Q: What is the target, and where does the binder sit?

A: It is a putative bacterial pterin-4-alpha-carbinolamine dehydratase. The site spans an exposed strand, the helix beside it and nearby loops. Nothing here is measured: the structures and outcomes all come from prediction.

Q: The target sequence is: MDDLPSEGTPMDDLASKKCQPCQGGVPPLEGEALRRLHTQLGNGWRIVDGHHLEKEYVFPDFREALAFVNRVGELAEAEGHHPDVYLAWGRVRLQIWTHKIDGLTESDFILAAKADRCR

The starting design, a 69-residue minibinder, is: GLLGNPGNWFFEIRFLDPDDPDVDLPPEERRYYALVTLHYRDPRSGRWLREYYRVRSRNPYAFLLEIAQ

In silico complex, binder last:
Amino acid sequence: MDDLPSEGTPMDDLASKKCQPCQGGVPPLEGEALRRLHTQLGNGWRIVDGHHLEKEYVFPDFREALAFVNRVGELAEAEGHHPDVYLAWGRVRLQIWTHKIDGLTESDFILAAKADRCR
Amino acid sequence: GLLGNPGNWFFEIRFLDPDDPDVDLPPEERRYYALVTLHYRDPRSGRWLREYYRVRSRNPYAFLLEIAQ
């Protein structure tokens, strides 16, 4: 049932989109646009200093964490948009922003939603 | 190897953006590399040491597993 008003937009709506190259010269997202995308993304992602998205994932061991990182790497290559990754035993932390503008764009939220599906 | 010493190491992986102005690579190659930093604890001094690698981003899994073993 695709009703208005629903419990909100499912995460896979963002994940169905394609990351677009940043043209540069545009300001980073902020204000209501940022809040709306953050709400749409949900799923435990945090915005840090208005600058990047961050989420930590927990796994049973190193091999499971590394397998996730590999799938995220393949995703990043396919999308042309890449996170920074912290990988330790059983833990992965992703940080996502658009370096060209030193801040957040819609592609960061799209990548974050797709990264969740690599889990 | 590293797998026997949980808590004494971690990787930082920065997948390169084609538009990243601070990367010493040709623009057309940047999207195909990741910069990997291995942080590990020196058992003698207790200090954290770093080793740096440039790795093809398409498939970093085998490289990281090889280093960790």

How do they fit together?

A: The binder's first strand pairs with the target's, with backbone hydrogen bonds from F11 to target L87 and from I13 to target V85. Binder W9 lies against target F62, A88 and W89. From the binder's second helix, Y61, L64 and L65 gather around target L66.

Q: The first step is L to D at position 35. What happens?

A: The predicted effect is positive, and this design becomes the current lead. Neither side chain, in the binder's second strand, keeps in touch with the target. Binder Y61 also loses contact with target A67, so the contacts do not explain the gain.

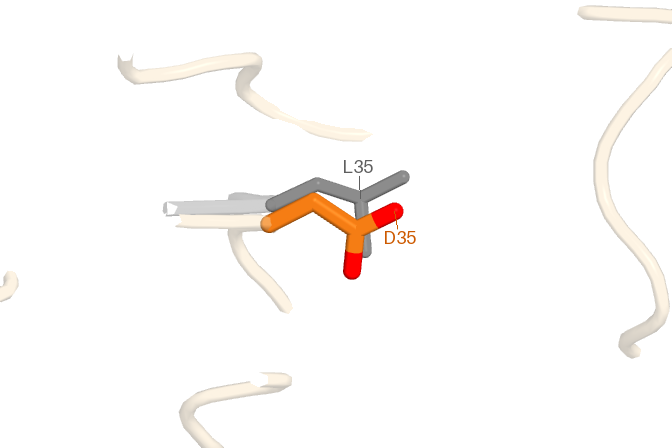
L to D at position 35, with no target residue near enough to draw; close-ups show old side chains in gray, new ones in orange and target residues in blue. The close-ups each come from a single predicted structure, whose polar contacts are dashed; the discussion ignores those that don't recur across predictions.

Q: What about F to Y at position 10?

A: The prediction is about level, so the current lead stays. Either ring, on the binder's first strand, rests against target Y86 and A88. The added hydroxyl seems to offer little.

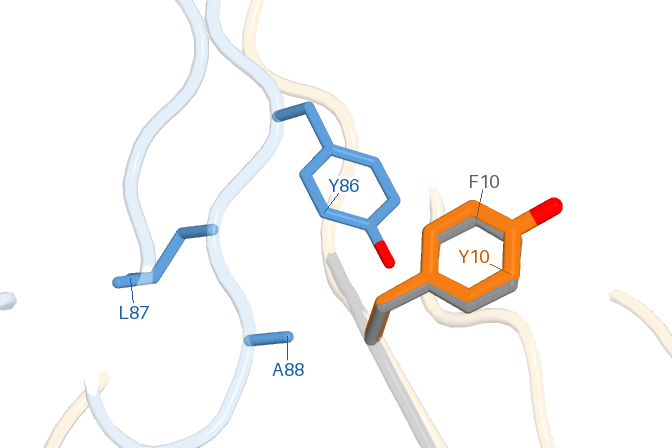
F to Y at position 10, with target Y86, L87 and A88.

Q: And Q to N at position 69?

A: It makes no real predicted difference and is not kept. The binder's last residue only grazes target R63, and the shorter amide gives up that apparently unimportant contact.

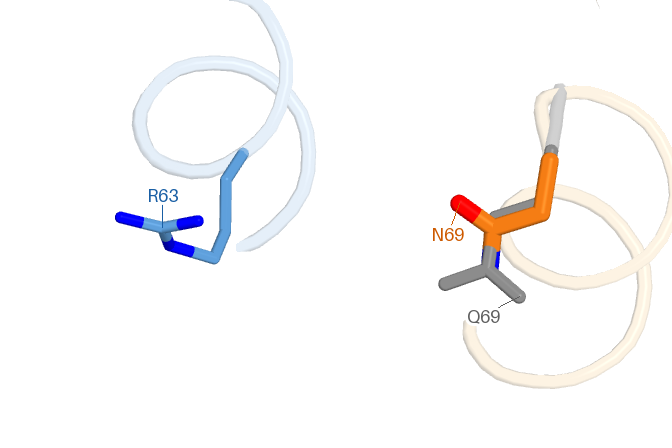
Q to N at position 69, with target R63.

Q: How about Q to W at position 69?

A: This comes out behind the current lead in the prediction. Tryptophan finds no lasting partner, and binder N59 loses its contact and hydrogen bond with target N70. Since asparagine also leaves target R63 without penalty, the bulky ring may instead be disturbing the fit elsewhere.

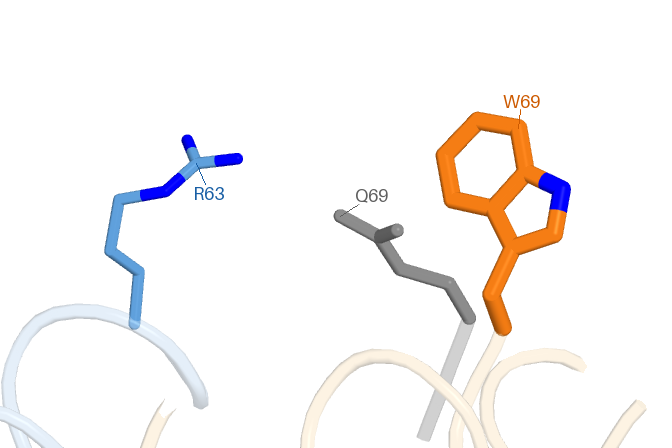
Q to W at position 69, with target R63.

Q: What does L to K at position 16 do?

A: The predicted effect is negative, so leucine stays. In this binder loop, leucine makes no lasting contact with the target, while lysine just brushes target H82. Binder Y61 regains target A67, which leaves the setback unexplained by the contacts.

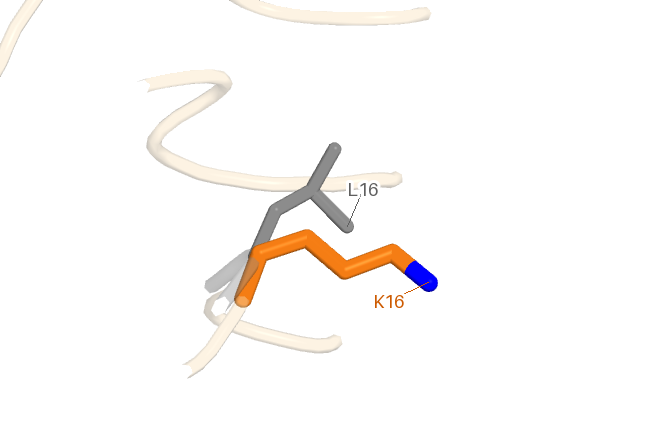
L to K at position 16, with no target residue near enough to draw.

Q: And L to M at position 64?

A: It is expected to be a weaker binder than the current lead. From the binder's second helix, leucine meets target L66, and methionine reaches target L87 as well. Extra reach need not mean a better fit: the branched, less flexible leucine may suit this hydrophobic spot more closely.

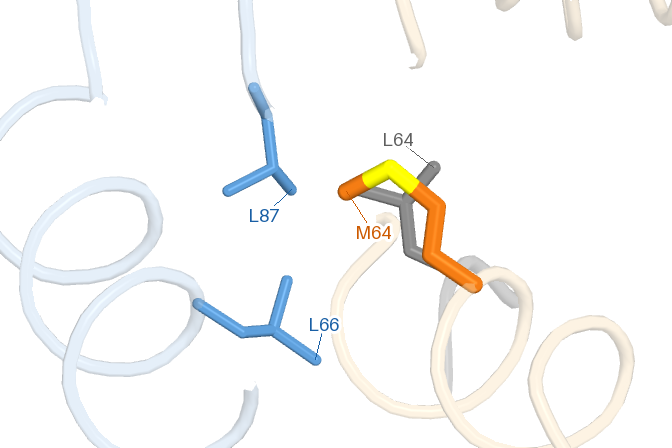
L to M at position 64, with target L66 and L87.

Q: What if L to N at position 16 comes with R to W at position 58?

A: The pair comes out behind in the prediction and is dropped. Binder R58, in the second helix, forms a salt bridge with target E77 and a hydrogen bond with target H82. Tryptophan loses both and only skims target E74. Binder N16 grazes target H82, and binder N59 lets go of target N70. The lost polar bonds are a plausible cause, but neither substitution is tested alone.

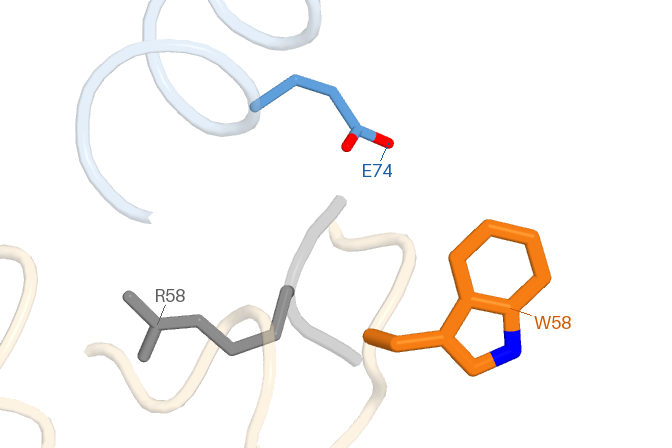
R to W at position 58, with target E74 and the old binder overlaid on the new pose.

Q: How does D to G at position 22 fare with Y to H at position 32?

A: Together they come out ahead in the prediction and give the new current lead. The positions lie in a binder loop and its first helix, and neither engages the target before or after. The benefit may arise within the binder's fold, and it cannot be assigned to either substitution.

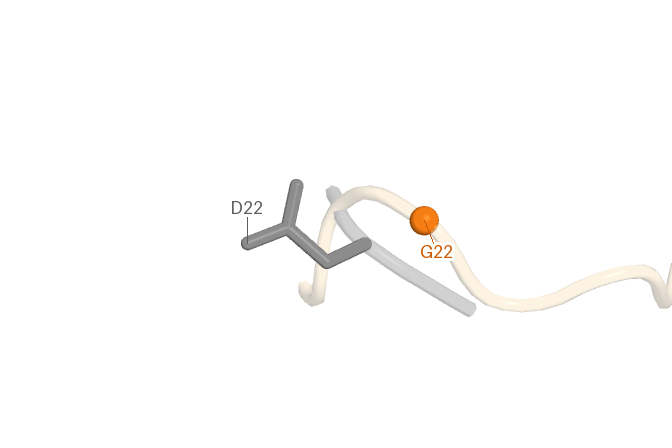
D to G at position 22, with the old binder overlaid on the new pose and no target residue near enough to draw.

Q: What about L to A at position 64?

A: The predicted effect is strongly negative, so leucine remains. Alanine no longer reaches target L66. Binder I13 loses its side-chain contact with target V85, and hydrogen bonds to target H99 and N70 disappear, though binder R14 and Y61 find new contacts. Taken with methionine, this suggests the spot needs both leucine's bulk and its shape.

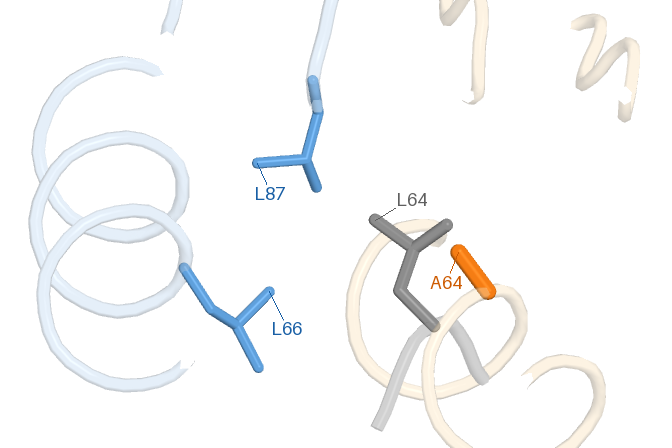
L to A at position 64, with target L66 and L87.

Q: And D to F at position 17 with L to H at position 65?

A: That design is expected to be a much weaker binder, and it is set aside. In the binder loop, aspartate lies against target H99, whereas phenylalanine meets target H82. In the second helix, histidine still touches target L66, but its polar ring may suit that greasy neighbor less well than leucine. Either substitution could be responsible.

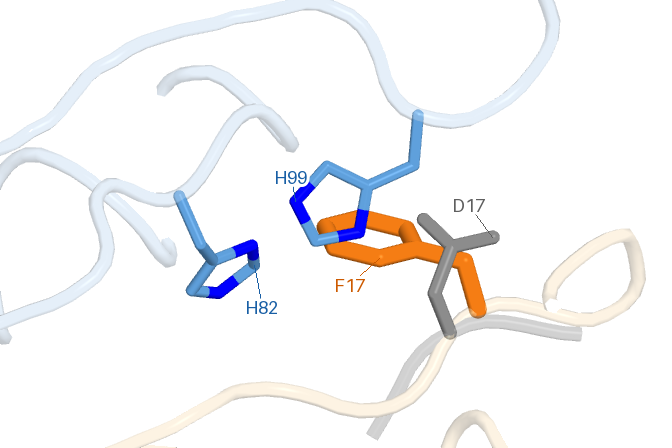
D to F at position 17, with target H82 and H99.

Q: What does P to L at position 60 do?

A: The predicted effect is positive, making this the current lead. Proline, in the binder's second helix, stays clear of the target, while leucine lightly touches target V69 and N70. Binder I13 gains contact with target L87, and binder F15 gains target G73 and a backbone hydrogen bond with target H82. Closer seating of the strand may outweigh the loss of the R58 salt bridge to target E77 and the D20 hydrogen bond to target H99.

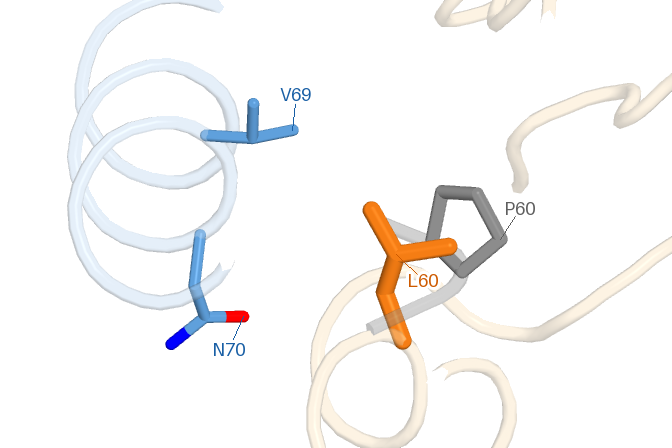
P to L at position 60, with target V69 and N70.

Q: How about E to D at position 29?

A: The prediction is essentially unchanged, and the current lead stands. Both acids, in the binder's first helix, stay off the target. Binder F15 loses its backbone hydrogen bond with target H82 at no evident cost.

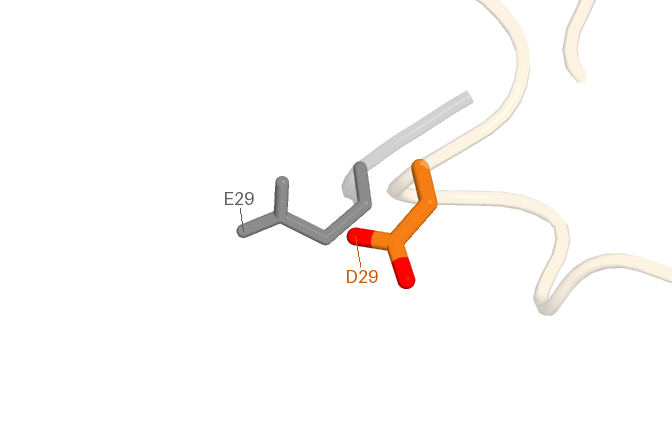
E to D at position 29, with no target residue near enough to draw.

Q: And W to M at position 9?

A: It comes out behind in the prediction, so tryptophan stays. Its broad ring, on the binder's first strand, spans target F62, A88 and W89, whereas methionine only brushes A88. Binder F15 and D17 also lose hydrogen bonds with target H82. New contacts with target G73 and E77, including the restored salt bridge, apparently cannot replace the aromatic cover.

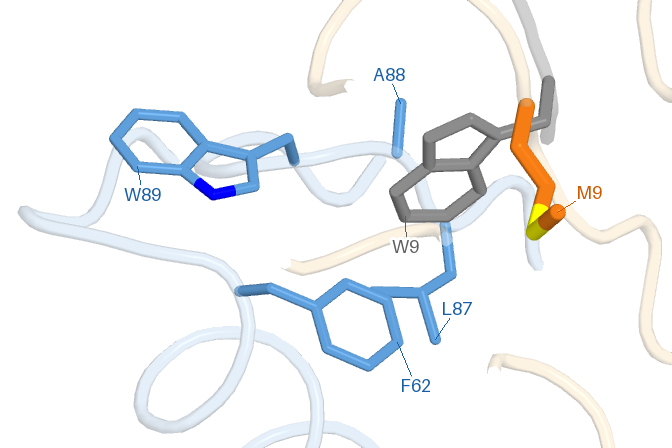
W to M at position 9, with target F62, L87, A88 and W89.

Q: What about F to L at position 15 with L to M at position 64?

A: This pair falls far behind the current lead in the prediction. At binder position 15, leucine keeps target G73 and touches H82 and P83, but loses V85 and the backbone hydrogen bond with H82. Methionine still meets target L66. It is already unfavorable alone in an earlier design, so losing the ring cannot take all the blame.

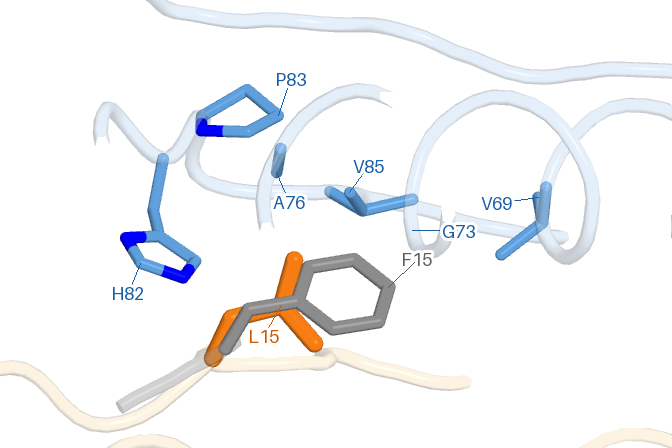
F to L at position 15, with target V69, G73, A76, H82, P83 and V85.

Q: And F to E at position 10 with F to Y at position 15?

A: The result is expected to be a stronger binder and becomes the current lead. Glutamate keeps the contacts with target Y86 and A88 and adds a salt bridge with target R93. Tyrosine rests against target H82, giving up G73, V85 and the backbone hydrogen bond. Binder E12 now meets target Y86 and binder R14 forms a salt bridge with target D84, while binder I13 and D17 lose contacts. Matching charges along the paired strands may explain the gain, though neither substitution is isolated.

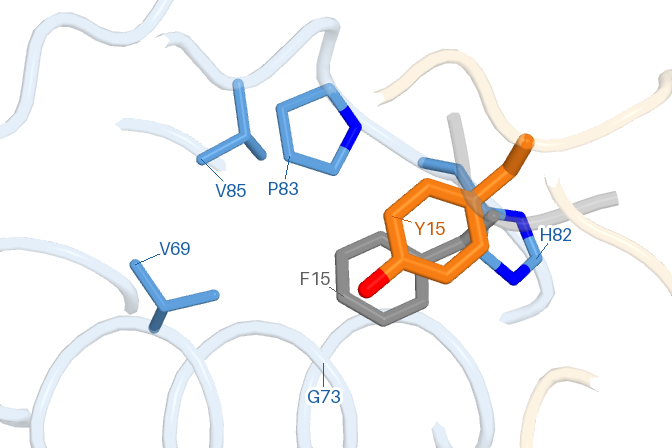
F to Y at position 15, with target V69, G73, H82, P83 and V85.

Q: What happens with L to W at position 3 and D to Y at position 19?

A: The predicted effect is negative, and neither is kept. Both sit in binder loops. Tryptophan retains target F62 and adds a backbone hydrogen bond with target W89, tyrosine stays against target K100, and binder D20 bonds with target H99 again. These gains do not explain the outcome, though removing a negative charge beside a lysine might contribute.

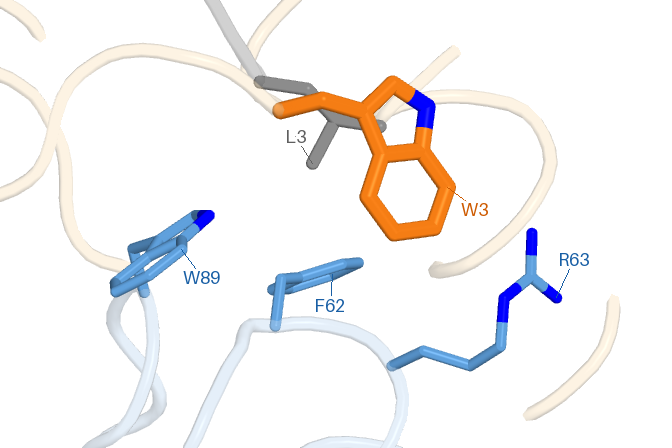
L to W at position 3, with target F62, R63 and W89.

Q: Which design is best overall?

A: The best design has this sequence: GLLGNPGNWEFEIRYLDPDDPGVDLPPEERRHYADVTLHYRDPRSGRWLREYYRVRSRNLYAFLLEIAQ

It carries F to E at position 10, F to Y at 15, D to G at 22, Y to H at 32, L to D at 35 and P to L at 60. It comes out far ahead of the start in the prediction, with a confidently modelled interface.

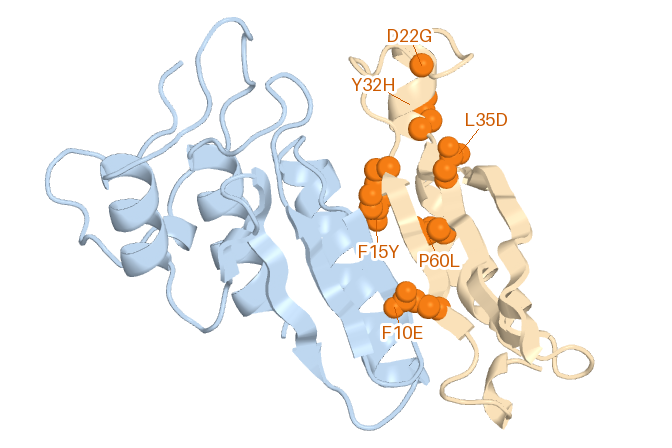
The final complex, with the target pale blue, the binder pale orange and side chains that differ from the start as orange spheres.

Q: What does this target want from a binder?

A: The predictions favor a strand whose backbone pairs with target V85 and L87, here through hydrophobic I13 and F11. They favor a broad aromatic at binder position 9, covering target F62 and W89, and leucine at position 64 against target L66, flanked by Y61 and L65. The best design also sets binder E10 opposite target R93, binder R14 opposite target D84 and an aromatic at position 15 beside target H82, although their separate contributions are uncertain. Leucine is preferred to proline at binder position 60, and positions away from the interface can matter too.

The predictions argue against methionine at binder position 9, methionine or alanine at 64, lysine at 16 and tryptophan at 69. Extra contacts alone do not ensure stronger predicted binding.